# A Minibinder for a Histidine-Containing Phosphotransfer Protein

A surface that mixes hydrocarbon with amides and charges poses a problem of exchange: a binder gains by covering the nonpolar groups, but must compensate each polar group that it strips of water. The site on this histidine-containing phosphotransfer protein is such a surface, formed by several helices and a loop. All structures and binding effects described here come from computation rather than measurement.

Target sequence: MEVGQMRRQWVDYIKSMFMEGFLDGQFLQLQQLQDENNPEFVFEVVSLFFDDSERILKDLSFAVDQQSIDFKKVDAHVHQFKGSSASIGAQRVKNSCVAFRNFCEEQNIDACRRCLQQVKQEYLLVKNKLETLLRLEQQIVAAGGSIPMMELN

Starting binder: SNHPITPREYRLVEKYMRILREIFLGGQNASGEIFKSFLEDVERYAGVPAVEQAIAELRELEAAVGNLIVKLIIRVLQEIAAEKRRAIARGEPA

Computed backbone of the complex, before any changes:
């Protein structure tokens, strides 16, 4: 496959991610920080997001499974996950965290448990999409190409 | 005690912390070159107490807003401080 076709494939894929709400404009700001001196910046930040998210989701699952739920502790974990999701531009995960925090404030145990499952599902969806996006980037770089400049107009 | 933070070192750390806050909280664009230059200046000019103070301030910021870029910078600063501590333990300039 030629580099030009790989670049078009990448553009179509990331555009679909924006259209479906998996990414927002914050992701473009991450791409603007990547340059010759930091050529793997986006990969490093996305990898950190995966590690951080999976640790937070484990801590959340443990906190929600307690017989006596400490809603302040649950809310603190959800706040962290909301922040990490926002910083990468994971809009659907961030929005799921907003809903989760509302139910923590209400101390609604059943809604919090359902929100935890929803947040896990949204995380896995965006993780799979980001992994695919990064593989397309690696294909372009391996063929000697550069990652396209993203425009959302 | 070890090397106390000099007023010059404190001003250097404060200056770069202010710039980083503006970039990450204010929406100001920055290149990776700016981050690399900042980290090189910290490695060359800041003693361990100044690096540790910067880490503490960044941890408070990160805990409040959950920013992944701030987490990445904390990891790099922790590595810089660890290498400076190892150099001191070997009797080398840090």
């Amino acid at each position: 496959m030629e580099v030009g076709q790989m670049r078009r494939q990448w553009v179509d894929y990331i555009k679909s991610m924006f259209m479906e709400g998996f990414l927002d404009g914050q992701f473009l700001q991450l791409q603007q920080l990547q340059d010759e001196n930091n050529p793997e910046f986006v990969f490093e930040v996305v990898s950190l997001f995966f590690d951080d998210s999976e640790r937070i989701l484990k801590d959340l699952s443990f906190a929600v499974d307690q017989q006596s739920i400490d809603f302040k502790k649950v809310d603190a974990h959800v706040h962290q996950f909301k922040g990490s999701s926002a910083s990468i531009g994971a809009q659907r995960v961030k929005n799921s965290c907003v809903a989760f925090r509302n139910f923590c404030e209400e101390q609604n145990i059943d809604a919090c448990r359902r929100c935890l499952q929803q947040v896990k599902q949204e995380y896995l969806l965006v993780k799979n999409k980001l992994e695919t996006l990064l593989r397309l980037e690696q294909q372009i770089v391996a063929a000697g190409g550069s990652i396209p400049m993203m425009e959302l107009n | 005690s070890n090397h106390p933070i000099t007023p010059r070192e404190y001003r250097l750390v404060e200056k770069y912390m202010r710039i980083l806050r503006e970039i990450f909280l204010g929406g100001q664009n920055a290149s990776g070159e700016i981050f690399k230059s900042f980290l090189e200046d910290v490695e060359r000019y800041a003693g361990v107490p100044a690096v540790e103070q910067a880490i503490a301030e960044l941890r408070e910021l990160e805990a409040a807003v959950g920013n992944l870029i701030v987490k990445l910078i904390i990891r790099v600063l922790q590595e810089i401080a660890a290498e400076k501590r190892r150099a001191i333990a070997r009797g080398e300039p840090a």

Each mutant is made from the working design, the best variant so far, and compared with it.

## The fourth helix and its approach

Val65Pro puts a rigid ring into the binder's third helix. The starting design cannot be placed reliably on the target, so the valine has no assignable partners. Within the binder, the change does not appreciably alter predicted affinity. The placement remains uncertain, leaving no contacts to interpret, and valine stays.

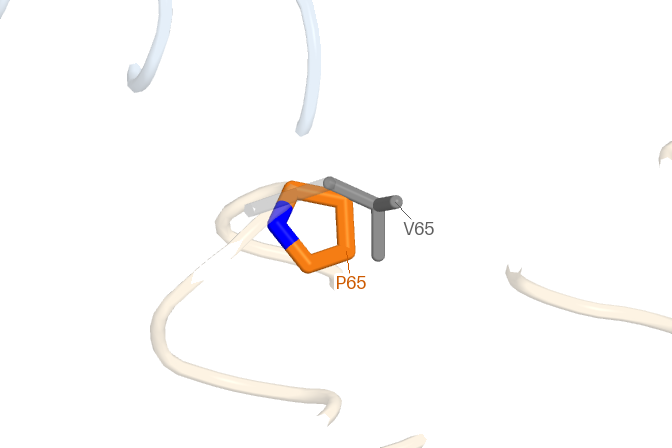
Val65Pro, with the old side chain in gray and the new in orange; target residues, blue in close-ups, are too distant to appear here. Dashes in these pictures mark polar contacts in a single prediction; a bond that most other predictions lack is treated as absent in the text.

Leu72Gly removes a side chain from the fourth helix, again one whose partners are undefined. Owing to this mutation, the modelled complex strengthens greatly, and the mutant becomes the working design. The binder now has a definite position, with Gly72 just grazing the target's Phe41, Val45 and Leu48. Glycine usually costs a helix some stability, so the likely benefit is steric: without the leucine, the helix can lie close against this nonpolar patch.

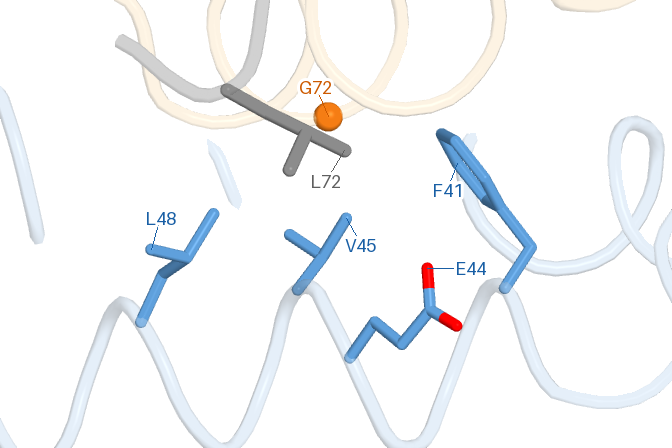
Leu72Gly beside target Phe41, Glu44, Val45 and Leu48.

## The loop and the start of the second helix

Asn29Pro replaces a binder loop residue that rests against target Gln26. With proline in place, predicted binding stays level. The ring only brushes target Gln29. A hydrogen bond and a salt bridge from the second helix disappear while the fourth helix gains packing, changes that may offset one another. Asparagine is retained.

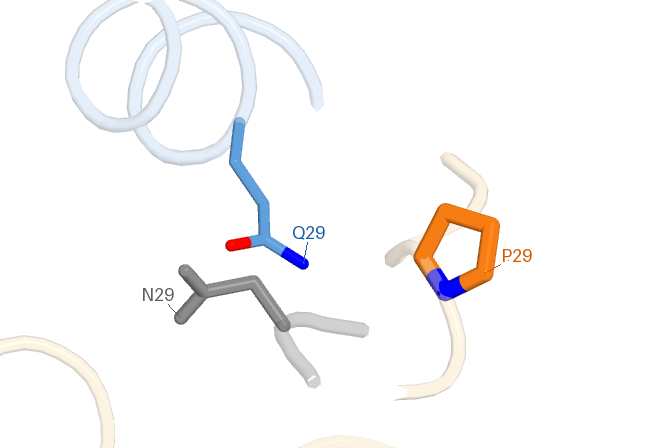
Asn29Pro near target Gln29, with the old binder laid onto the new pose.

Gly32Arg adds a long cationic side chain to the second helix, where glycine hydrogen-bonds through its backbone to target Gln29 and Gln32. Adding it should make binding tighter, and it is carried forward. The arginine hydrogen-bonds to the backbone of target Gln34 and lies against Asp35 and Met149, while binder Lys36 moves its salt bridge from target Asp35 to Glu36. A positive hydrogen-bond donor plausibly suits this acidic loop.

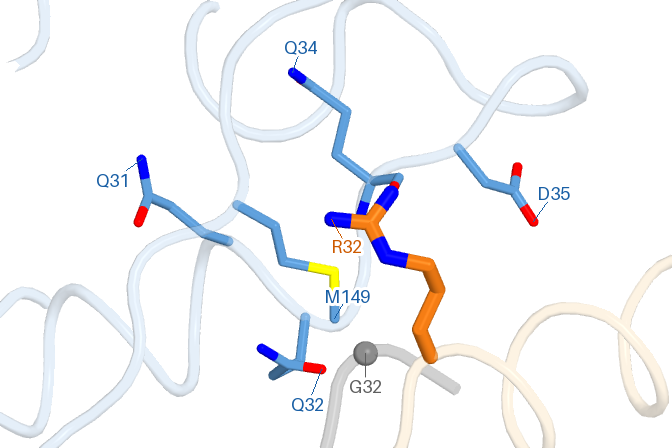
Gly32Arg with target Gln32, Gln34, Asp35 and Met149, the old binder superimposed on the new pose.

Arg32Trp exchanges that arginine, with its reach to target Gln34, Asp35 and Met149, for a broad aromatic ring. Carrying tryptophan, the binder is predicted to bind far worse than the working design. The ring settles on target Gln32 and Leu33, the bond to Gln34 is gone, and the binder's loop loses its hold on target Gln29. Bulk apparently cannot replace the polar contacts, and arginine stays.

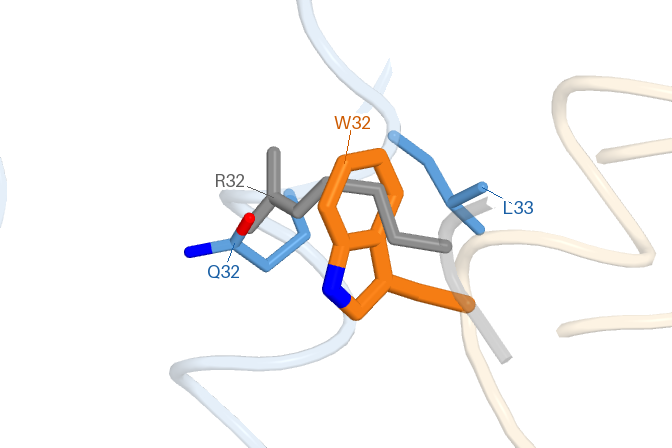
Arg32Trp with target Gln32 and Leu33, the old binder superimposed on the new pose.

## Across the two contact helices and the loop

Lys71Arg keeps the charge of a fourth-helix residue that leans on target Leu48. The change sharply decreases predicted affinity and is set aside. The binder no longer has a reliable placement, so contacts cannot explain the loss. The wider guanidinium group may be hard to fit where the helix approaches so closely.

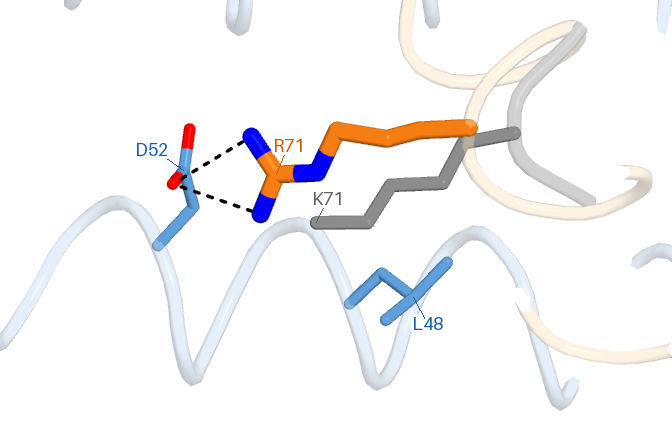
Lys71Arg beside target Leu48 and Asp52.

Phe35Ser puts a small hydroxyl side chain in the second helix, where the phenyl ring covers target Leu33. Owing to this mutation, the computed complex weakens greatly. Serine scarcely reaches that leucine, and binder Arg32 loses its bond to target Gln34, although a few contacts form elsewhere. The ring, which is kept, probably both buries nonpolar surface and steadies its polar neighbours.

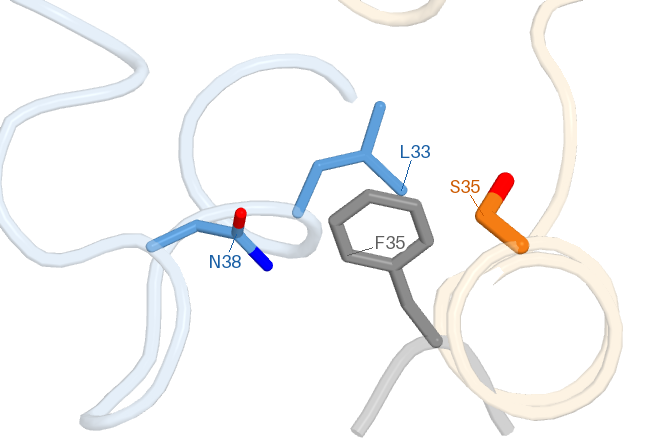
Phe35Ser beside target Leu33 and Asn38.

Arg32Lys substitutes an amine for the guanidinium of the residue that meets target Gln34, Asp35 and Met149. With lysine in place, predicted binding falls. Lysine still lies against target Asp35 and makes a backbone-to-backbone hydrogen bond with Gln32, but none to Gln34. Charge alone thus seems insufficient without arginine's reach and bonding geometry, and the working design is unchanged.

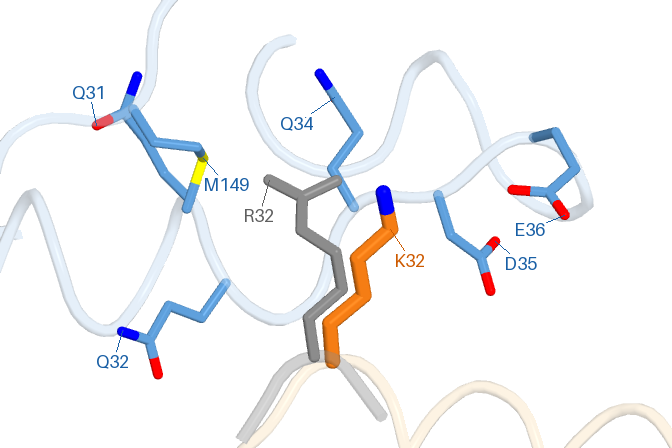
Arg32Lys among target Gln32, Gln34, Asp35, Glu36 and Met149.

Ala30Leu enlarges a binder loop residue that touches target Leu33 and bonds through its backbone to Gln29. Adding it should tighten binding, and it joins the working design. The leucine keeps the contact with target Leu33, and its backbone now bonds to Gln32. Binder Asn29 and Arg32 gain hydrogen bonds to target Gln26 and Gln32, respectively, while some contacts lapse, including the salt bridge to target Glu36. The larger side chain may seat the loop better along the glutamine-rich helix.

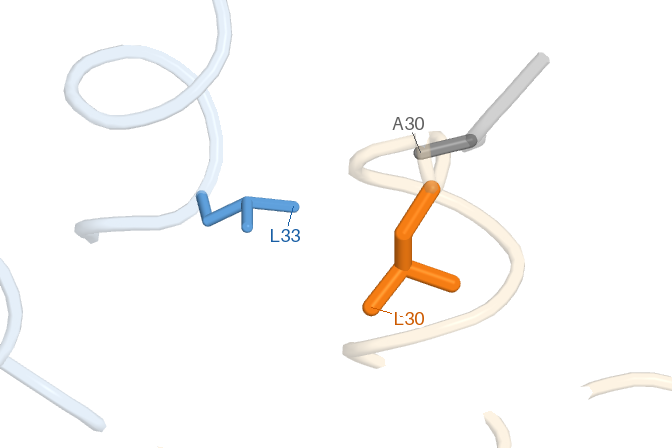
Ala30Leu against target Leu33, with the old binder laid onto the new pose.

## The nonpolar face of the fourth helix

Leu68His alters a binder residue nestled among target Leu48, Phe49, Ser84 and Ile88, its backbone bonded to Ser87. Carrying histidine, the binder is expected to bind like the working design. The imidazole preserves these contacts and adds hydrogen bonds to target Asp52, Ser84 and Ser87, while binder Arg75 leaves target Leu48. The new bonds may only repay the cost of taking a polar ring out of water. Leucine is retained.

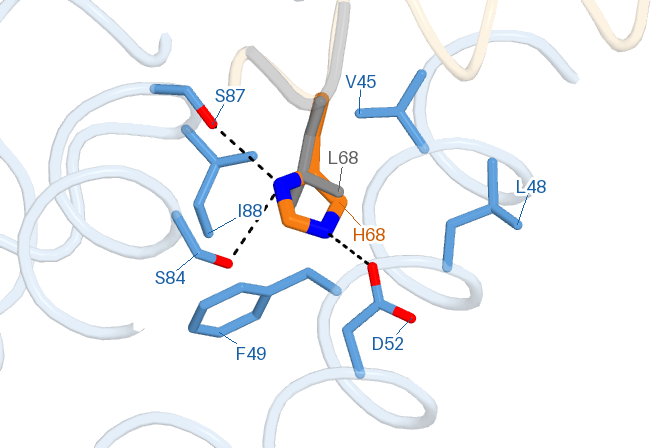
Leu68His among target Leu48, Phe49, Asp52, Ser84, Ser87 and Ile88.

Ile73Lys introduces a charge where isoleucine makes only glancing contact with target Phe41. The change greatly decreases computed affinity and is dropped. Lysine lies more fully against that ring, but the binder's loop loses its hydrogen bonds to target Gln26 and Gln32. A charge beside nonpolar surface is probably costly, and isoleucine may also support the binder's own fold.

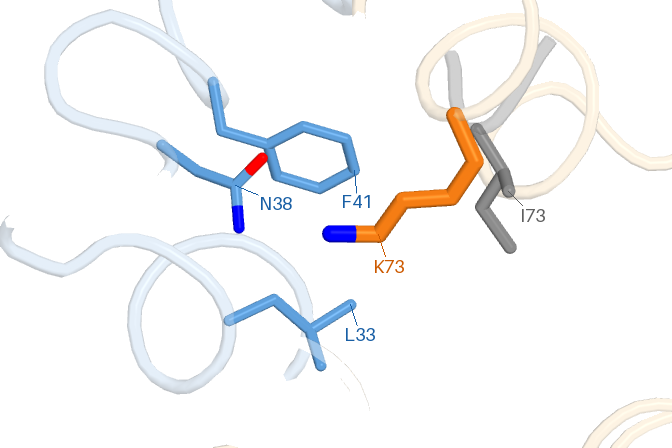
Ile73Lys near target Leu33, Asn38 and Phe41.

Ile69Asn places an amide where the binder meets the target's Leu30 and Leu33. Owing to this mutation, the predicted complex weakens severely. Asparagine finds no lasting partner, the binder shifts, and its backbone bonds to target Gln32 break. Isoleucine, which stays, appears to hold the interface in register through hydrophobic packing.

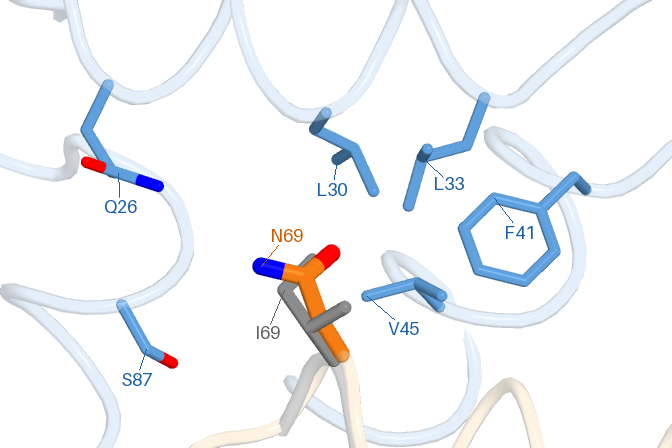
Ile69Asn with target Leu30, Leu33, Phe41 and Val45.

## Along the glutamine-rich helix and the acidic loop

Asn29His changes the binder loop residue that now hydrogen-bonds to target Gln26 and rests on Gln29. With histidine in place, modelled binding stays level. Both contacts persist, as might be expected of a ring that can donate and accept hydrogen bonds like an amide. Together with the earlier proline, this suggests a tolerant position. Asparagine remains.

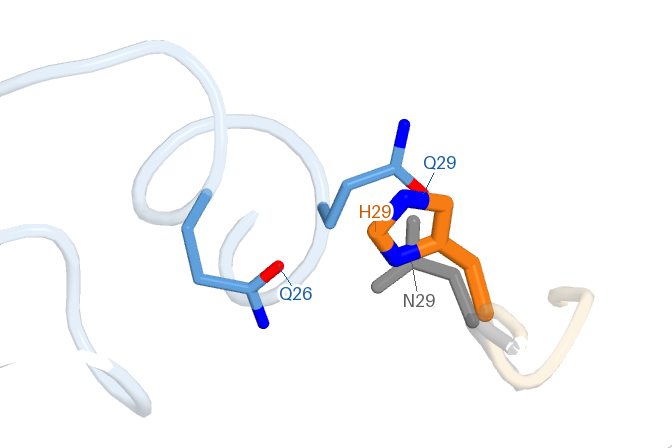
Asn29His beside target Gln26 and Gln29.

Glu43Ile replaces a second-helix carboxylate that has no persistent contact with the target. Adding it should make binding tighter, and the mutation is kept. Isoleucine meets target Asn37, binder Leu39 settles against target Asn37 and Asn38, and binder Lys36 regains its salt bridge to target Glu36. Both the added packing and the removal of a negative charge near an acidic loop could contribute.

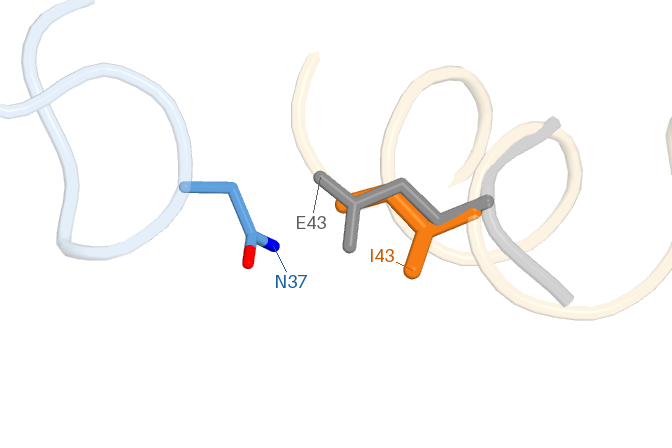
Glu43Ile beside target Asn37.

Leu30Gln puts a polar side chain in the binder's loop, where leucine touches target Leu33 and bonds through its backbone to Gln32. Carrying glutamine, the binder is predicted to bind far worse than the working design. The residue still reaches target Leu33, but its backbone bond returns to Gln29, as with alanine, and neighbouring bonds to target Gln26 and Gln32 are lost. The more favorable loop arrangement seems to need both size and nonpolar character, so leucine stays.

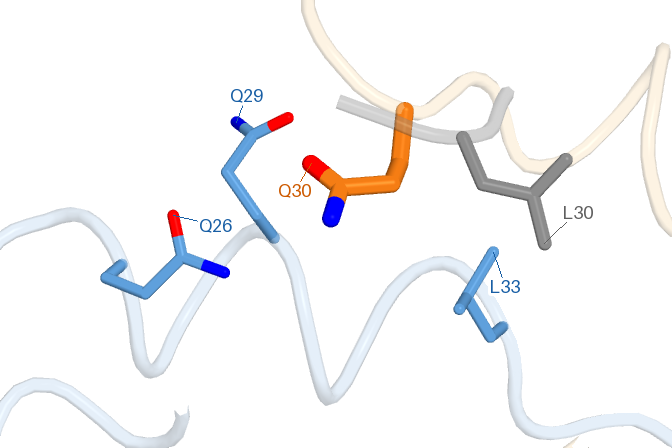
Leu30Gln with target Gln26, Gln29 and Leu33.

Phe35Val shortens the binder side chain that now spans target Leu33 and Phe41. The change decreases predicted affinity and is not adopted. Valine only skims target Leu33 and Asn38, and the hydrogen bond to target Gln26 and salt bridge to Asp35 disappear. As with serine, the likely problem is a side chain too short to fill the space.

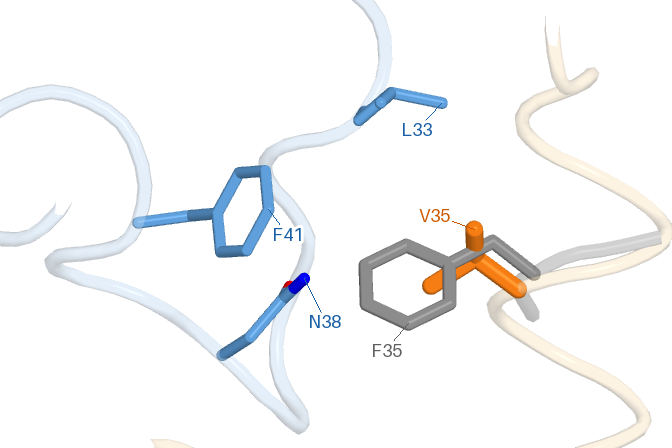
Phe35Val beside target Leu33 and Asn38.

## The interface as a whole

The best design of the series carries Ala30Leu/Gly32Arg/Glu43Ile/Leu72Gly. It has a confidently modelled interface and is predicted to bind far better than the start.

Final binder: SNHPITPREYRLVEKYMRILREIFLGGQNLSREIFKSFLEDVIRYAGVPAVEQAIAELRELEAAVGNLIVKGIIRVLQEIAAEKRRAIARGEPA

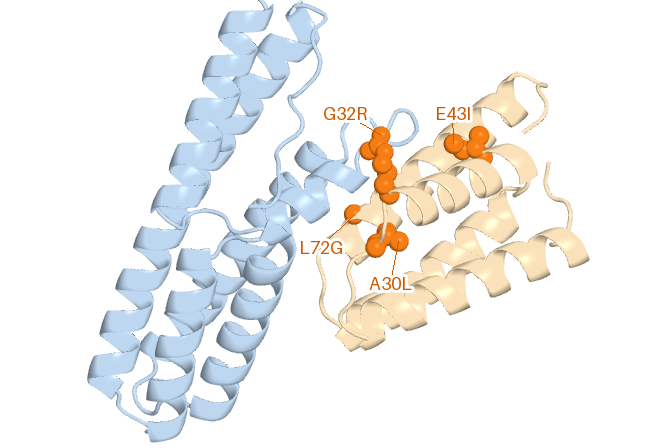
The final complex, with the target in pale blue, the binder in pale orange and the side chains that differ from the start as orange spheres.

On the binder's fourth helix, the predictions favor glycine over leucine at 72, opposite target Phe41, Val45 and Leu48, flanked by nonpolar isoleucines at 69 and 73. Position 68 accepts leucine or histidine. Position 71 prefers lysine, which in the final model pairs with target Asp52.

On the binder's loop and second helix, they favor leucine at 30 and phenylalanine at 35 to cover target Leu33. The target's acidic loop is best met by arginine at 32, bonding to its backbone, and isoleucine at 43. Binder Lys36 supplies salt bridges there, though it is never varied, and position 29 is permissive.

The predictions disfavor the polar replacements tried at binder positions 30, 69 and 73, small side chains at 35, tryptophan at 32 and glutamate at 43. They also warn against treating lysine and arginine as interchangeable: at both 32 and 71, the shape of the charged group appears to matter.